# Nanobody variants against a ribonuclease P protein

The target is the ribonuclease P protein component from Crocinitomicaceae: MNQGFGKEYKLCSRKIIDALFNEGEGIKSYPFMIRYQITSLPKEIPFQIVITAPKRNFKRAVDRNRIKRLMREVFRKNRHQLEERLQKSNQQLALFIMYTGREMPDYSLIELKLQKALLKLNEALQIEN

The starting binder is a 122-residue nanobody: EVQLVESGGGLVQPGGSLRLSCAASGFTFSDYYMSWVRQAPGKGLEWIGRISTDGSPKYNPSLESLVTISRDNSKNTLYLQMNSLRAEDTATYYCARAEYPSSPFLELLDYWGQGTTVTVSS

Here is the predicted structure of the unmutated complex.
Amino acid sequence: MNQGFGKEYKLCSRKIIDALFNEGEGIKSYPFMIRYQITSLPKEIPFQIVITAPKRNFKRAVDRNRIKRLMREVFRKNRHQLEERLQKSNQQLALFIMYTGREMPDYSLIELKLQKALLKLNEALQIEN
Amino acid sequence: EVQLVESGGGLVQPGGSLRLSCAASGFTFSDYYMSWVRQAPGKGLEWIGRISTDGSPKYNPSLESLVTISRDNSKNTLYLQMNSLRAEDTATYYCARAEYPSSPFLELLDYWGQGTTVTVSS
């Protein structure tokens, strides 16, 4: 995770990542898998995120980096509702998003499918309030 | 070069115990999550469990009472202890590395060993 978010949004804490996978919640919205958890973060920001494409499915780094770049751009354009919700509820979020598709996606596919996954996330966060 | 080498496999009688080792090299072992995965003949991959960088394990619930995963970061070695072995535990056992926790997502495992074969037979 780099360009388009600043480094403060990158989830790097191993303790938070472990808790995210042990205690967090999951959303599956093909071709994305999301893990999320309301938790305290080491910085005063609404969320920290991992965006990833698995090496097992995409052996070339150039392919993985392109997938991650597309995901970051779509997330950046669609993050406002999530940020407003977290700020309004005075909550912080640890977030992990992985592309689970087997084919190289284009921007249109990522945009359509990630927007849908983010809608599910926002709905899930409403229930937890 | 990343290398993972499993050892300790072999023939064991039903009810027996076996300890597998995985020697890691070519990377900073203490920075990575490690997993054990097995594949019985003619079957798909079955995730056994993972261990965090600090040694905290998490197991496949169906195997939790039969296995123990540990790591020794000073020796760059991952371990799998198996007890009360049965014929259905006959498989090739792989260790694998991940940057992130891998349960249940095998896609996160980026380097795999060649495996060590365990045969449970009378």

The site spans a target helix carrying Ile17, Asp18, Phe21 and Asn22, strands presenting the hydrophobic Met33, Val50, Phe96 and Met98, and a loop around Pro54 and Lys55. The binder's CDR1 and CDR2 meet the helix, while CDR3 reaches all three regions. Numbering is sequential along each chain and follows no antibody scheme.

All structures and effects on binding here are computed predictions, not measurements. Each trial mutates the parent sequence, meaning the best design so far.

## 1. Pro101Tyr

The Pro101Tyr variant is predicted to perform worse than the parent sequence. In CDR3, Pro101 rests against target Ile17 and Phe21, and with tyrosine the binder cannot be placed reliably. The larger ring may not fit, or the loop may miss proline's rigidity.

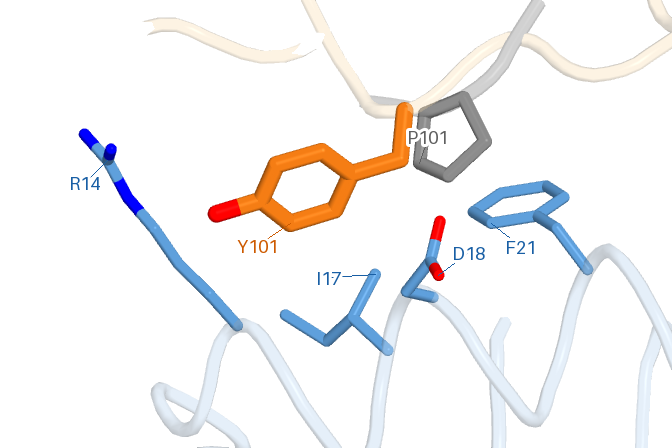
Pro101Tyr, with the old side chain in gray, the new one in orange, and target Arg14, Ile17, Asp18 and Phe21 in blue. These views use one predicted model apiece and draw its polar contacts as dashes; the text goes by what most predictions agree on, which may be fewer bonds.

## 2. Lys58Gln and Phe105Trp

Together, Lys58Gln and Phe105Trp stabilize the modelled complex, and both are carried forward. In CDR2, Gln58 settles against target Asn22, which lysine only grazes. In CDR3, Phe105 lies on target Lys28 and Met33, whereas tryptophan covers Phe21, Met33, Ile34, Arg35, Phe96 and Met98. Binder Glu107 loses its packing against target Pro54. The broad indole plausibly suits this largely hydrophobic surface, but neither mutation is tested alone.

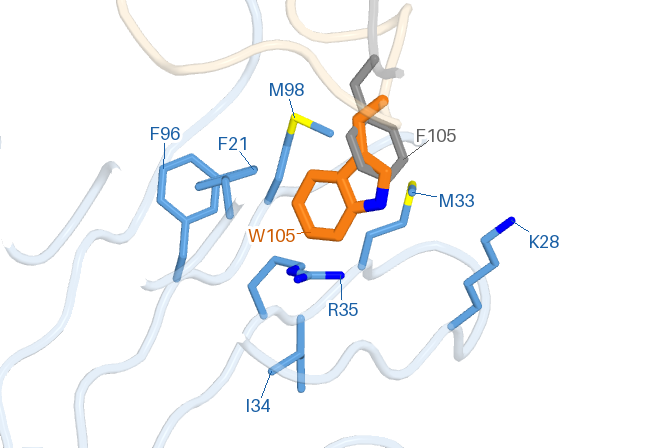
Phe105Trp among target Phe21, Lys28, Met33, Ile34, Arg35, Phe96 and Met98.

## 3. Ser103Thr

Ser103Thr leaves the nanobody an about equally good binder in the prediction, so serine stays. Either side chain at this CDR3 position only brushes target Phe21, which seems to give the added methyl little to do.

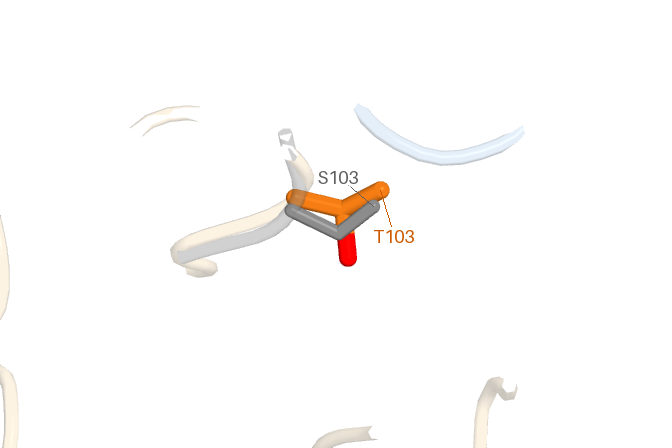
Ser103Thr, with no target residue near enough to be drawn.

## 4. Pro101Gln and Ser103Leu

There is reason to expect that Pro101Gln with Ser103Leu makes binding much weaker. The parent's Pro101 sits on target Ile17 and Phe21, with Ser103 at the margin, while the variant has no dependable binding geometry. Given trial 1, I suspect the loss of proline, although leucine may contribute.

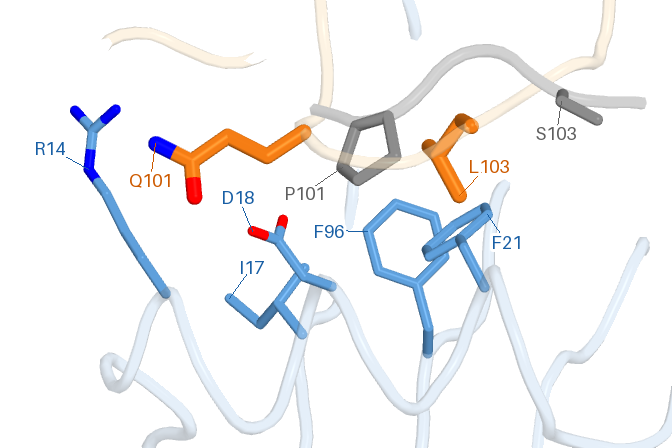
Pro101Gln and Ser103Leu laid onto the parent's pose, beside target Arg14, Ile17, Asp18, Phe21 and Phe96.

## 5. Glu107Met

The Glu107Met variant is computed to perform on par with the parent sequence and is not kept. This CDR3 glutamate skims target Met33, Pro54, Arg56 and Met98, while methionine packs against Pro54, Met98 and Thr100. Elsewhere, binder Asp31 gains a salt bridge to target Arg14, and Trp105 loses target Ile34. The gains and losses may cancel.

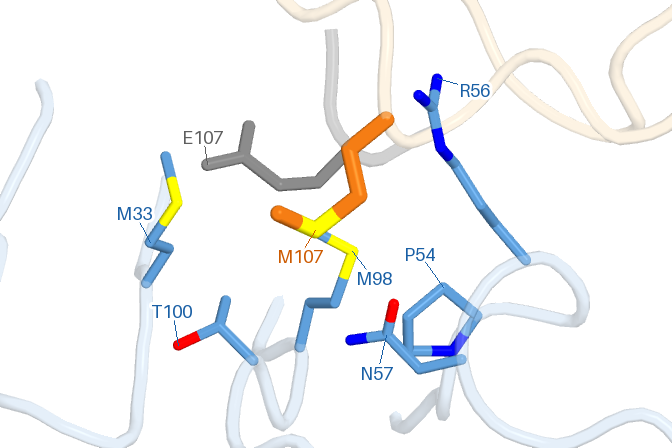
Glu107Met near target Met33, Pro54, Arg56, Asn57, Met98 and Thr100.

## 6. Tyr100Pro

Tyr100Pro greatly destabilizes the predicted complex. The CDR3 tyrosine lies against target Ile17, Val50 and Phe96, bridging helix and sheet, and with proline no convincing arrangement emerges. Proline removes the aromatic ring and restricts the backbone, and either change could be costly.

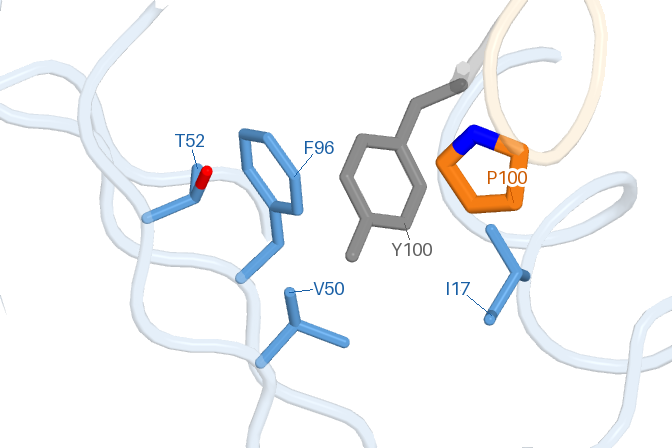
Tyr100Pro beside target Ile17, Val50, Thr52 and Phe96.

## 7. Ser52Lys

Ser52Lys is predicted to leave the nanobody a weaker binder. The CDR2 serine scarcely reaches target Asp18, and lysine makes only glancing contact with Asp18 and Asn22, forming no salt bridge. Binder Pro101 gains packing against Asp18. These contacts do not explain the decline.

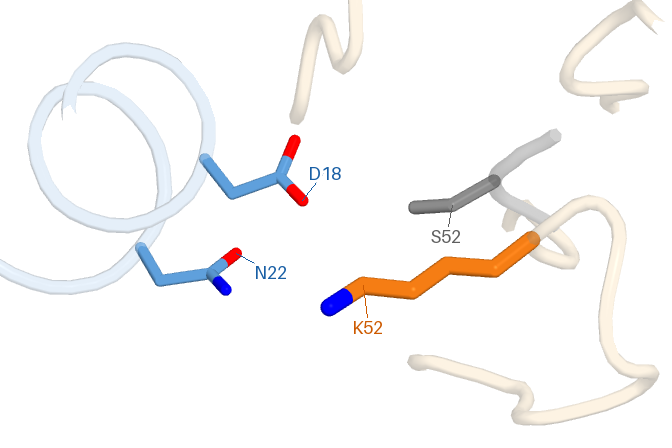
Ser52Lys near target Asp18 and Asn22.

## 8. Trp105Tyr

Trp105Tyr is expected to make binding neither stronger nor weaker, and tryptophan remains. Tyrosine keeps target Phe21, Met33 and Arg35 but gives up Ile34, Phe96 and Met98, while binder Asp31 gains a backbone hydrogen bond to target Arg14. A smaller aromatic apparently serves, so tryptophan's full reach may be dispensable.

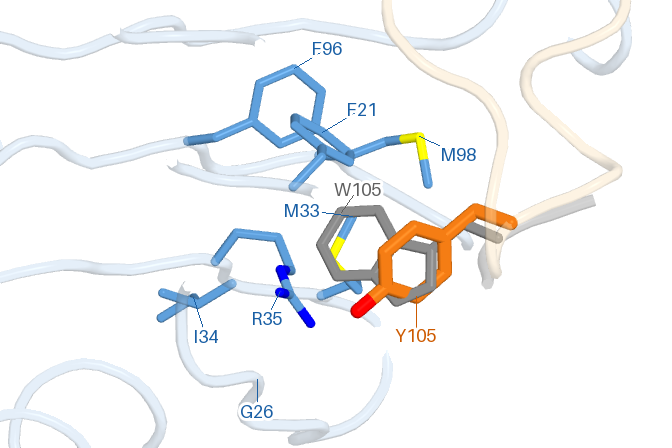
Trp105Tyr among target Phe21, Met33, Ile34, Arg35, Phe96 and Met98.

## 9. Tyr100Arg

In the prediction, the Tyr100Arg variant performs far worse than the parent sequence. Tyrosine's packing against target Ile17, Val50 and Phe96 again gives way to an uncertain placement. Arginine lacks proline's backbone restriction but brings charge to a nonpolar patch. Taken together, the two replacements suggest that the aromatic ring matters.

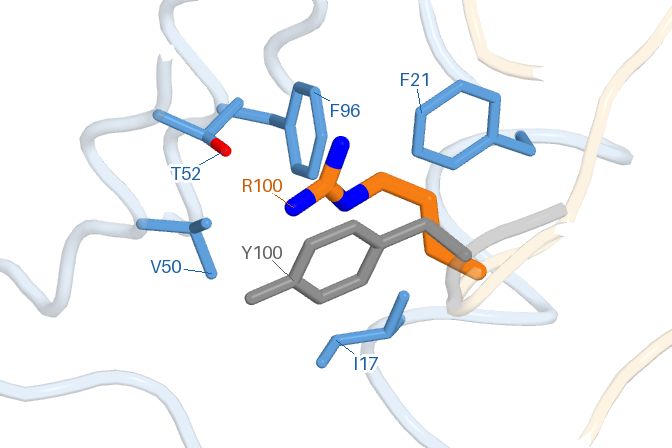
Tyr100Arg laid onto the parent's pose, beside target Ile17, Phe21, Val50, Thr52 and Phe96.

## 10. Asp31Gln

Asp31Gln leaves the computed stability of the complex essentially unchanged, so aspartate is retained. In CDR1, Asp31 lightly touches target Arg14, and Gln31 makes a backbone hydrogen bond to it. That bond also appears with aspartate in trial 8, so it probably owes little to the side chain.

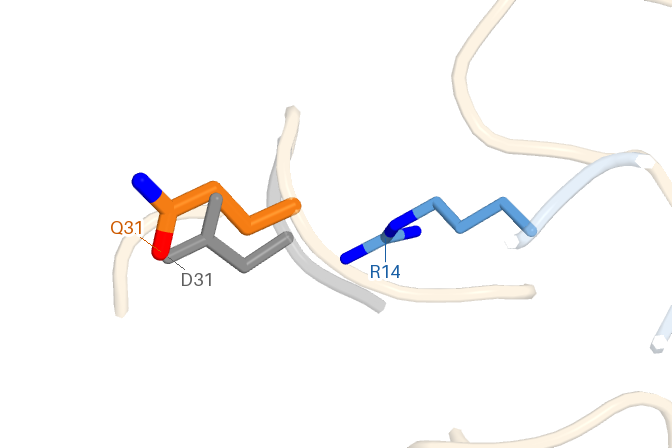
Asp31Gln beside target Arg14.

## 11. Ser102Gly

Ser102Gly yields a stronger predicted binder and joins the parent sequence. This CDR3 serine has no persistent target contact, whereas glycine just reaches target Asp18, Phe21 and Asn22.

The larger changes lie elsewhere. Binder Arg50 trades its hydrogen bond to Asn22 for a salt bridge with Asp18, Asp31 gains the backbone hydrogen bond to target Arg14, and Glu99 packs against target Lys55. Binder Pro101 and Leu108 lose their packing on Phe21. Glycine's small size and backbone freedom may let the loop reseat against the helix.

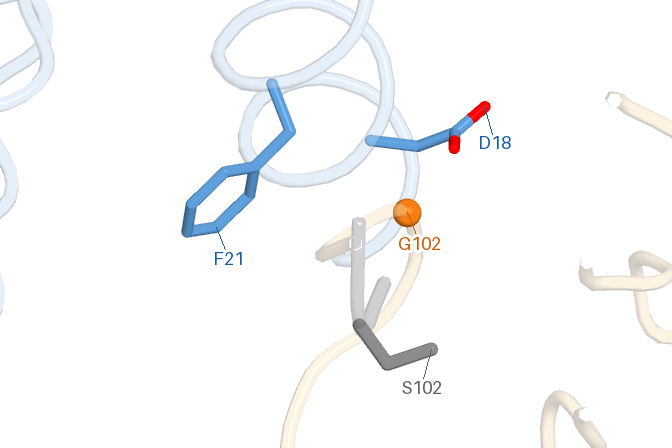
Ser102Gly near target Asp18 and Phe21, with the previous binder laid onto the new pose.

## 12. Ser103Thr

On the new parent sequence, Ser103Thr is expected to strengthen binding, and it is kept. Serine and threonine now both pack against target Phe21, and binder Asp110 gains a salt bridge to target Lys55. The same mutation is neutral in trial 3, so Gly102 may have brought this position close enough for a methyl group to count.

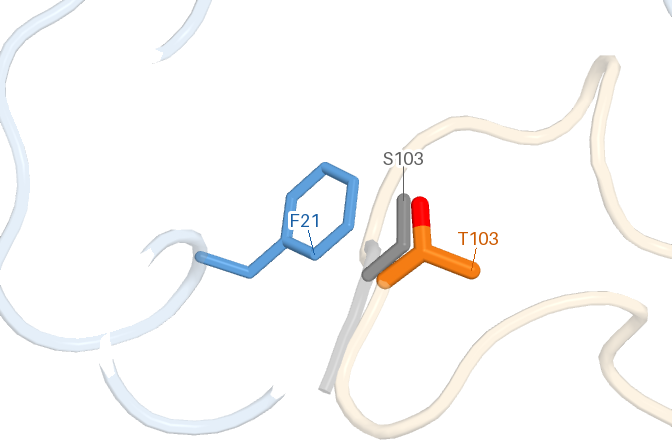
Ser103Thr beside target Phe21.

## 13. Leu108Met

The Leu108Met variant is predicted to fare far worse than the parent sequence. The CDR3 leucine contacts target Pro54, Phe96 and Met98, and methionine exchanges Phe96 for Thr52. Hydrophobicity alone seems insufficient: branched leucine may fill the space over Phe96 better than a flexible, linear chain.

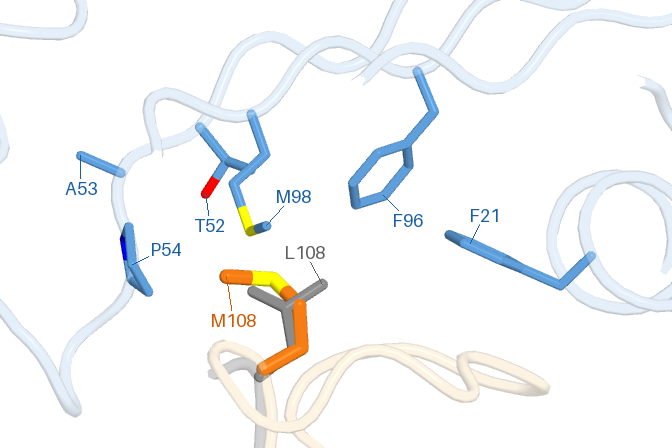
Leu108Met among target Phe21, Thr52, Ala53, Pro54, Phe96 and Met98.

## 14. Gly102Val

Gly102Val strongly destabilizes the modelled complex. Glycine's faint contacts with target Asp18 and Phe21 disappear, and valine makes no lasting ones. Binder Arg50 returns from Asp18 to target Asn22, and Pro101 regains Phe21. Binder Gln58 and Tyr100 lose hydrogen bonds to target Asn22 and Thr52, respectively. This partly reverses trial 11, suggesting that a side chain here obstructs the loop's preferred seating.

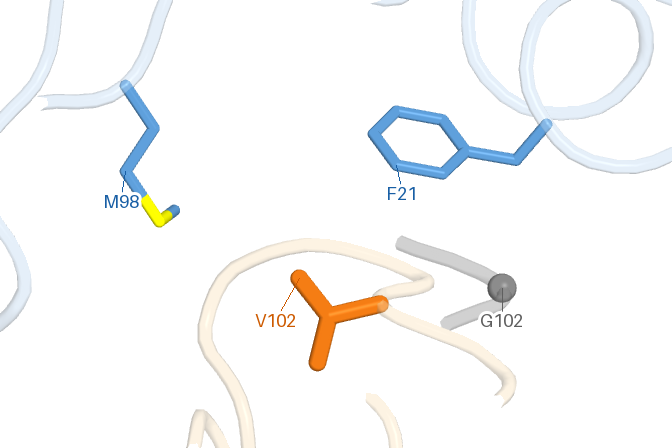
Gly102Val near target Phe21 and Met98, with the previous binder laid onto the new pose.

## 15. Gly102Lys and Trp105Leu

Gly102Lys with Trp105Leu is computed to leave a much weaker binder. In the parent, Gly102 sits by the target helix and Trp105 spreads from target Phe21 across the sheet, whereas the variant finds no trustworthy docking. Crowding at 102 and loss of the aromatic at 105 are both plausible causes, and this trial cannot separate them.

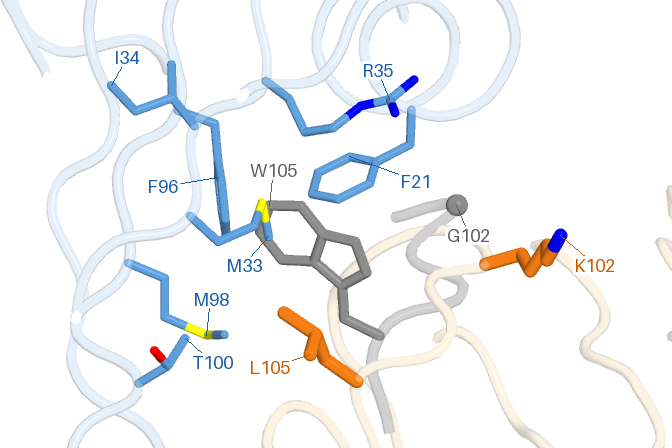
Gly102Lys and Trp105Leu with target Phe21, Met33, Ile34, Arg35, Phe96, Met98 and Thr100.

## 16. Pro104Val

Pro104Val can be expected to weaken binding. This CDR3 proline rests on target Phe21, which valine hardly reaches. Binder Gln58 also loses its packing against target Asn22, although Arg50 gains a hydrogen bond there. Proline probably both shapes the loop and supplies a surface for the aromatic ring.

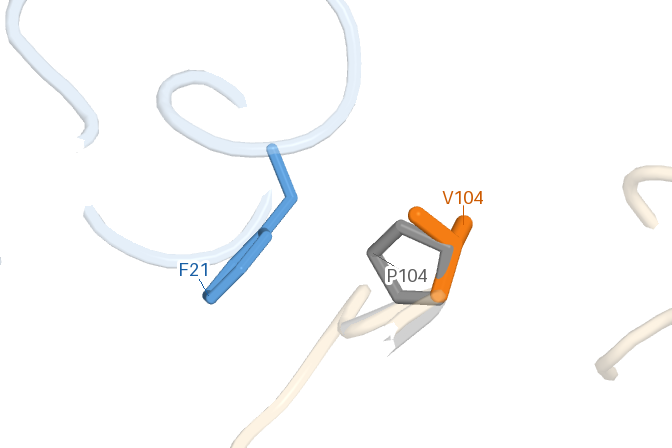
Pro104Val beside target Phe21.

## The final design and what the target wants

The best design is that of trial 12, carrying Lys58Gln, Ser102Gly, Ser103Thr and Phe105Trp. Its interface is confidently modelled, and its predicted binding is far better than that of the start.

Its sequence is: EVQLVESGGGLVQPGGSLRLSCAASGFTFSDYYMSWVRQAPGKGLEWIGRISTDGSPQYNPSLESLVTISRDNSKNTLYLQMNSLRAEDTATYYCARAEYPGTPWLELLDYWGQGTTVTVSS

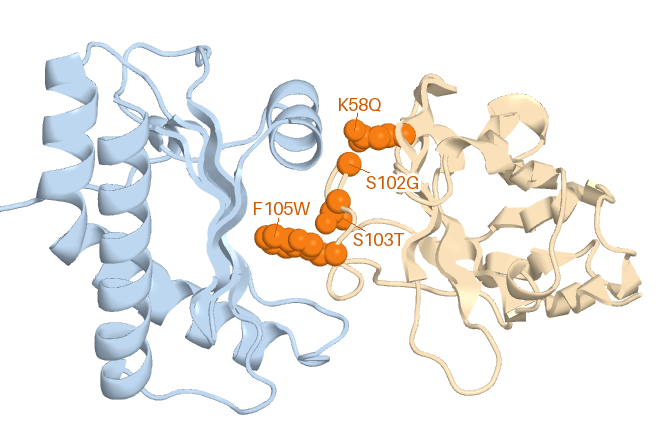
The final complex, with the target in pale blue, the binder in pale orange and the side chains that differ from the start as orange spheres.

The predictions favor a CDR3 that covers the hydrophobic surface between the target's helix and sheet. That means tyrosine at binder position 100 over target Val50, Thr52 and Phe96, tryptophan or tyrosine at 105 against Phe21, Met33 and Arg35, and leucine at 108 against Pro54, Phe96 and Met98. They also favor a particular loop, with prolines at 101 and 104, glycine at 102 and, once glycine is present, threonine at 103.

Polar contacts surround this core: binder Tyr33 and Arg50 engage target Asp18, Gln58 meets target Asn22, and Glu99 and Asp110 meet target Lys55. Binder positions 31 and 107 tolerate the replacements tried, without predicted gain. The predictions argue against replacing either proline, adding a side chain at 102, putting proline or arginine at 100, or introducing methionine at 108 or lysine at 52.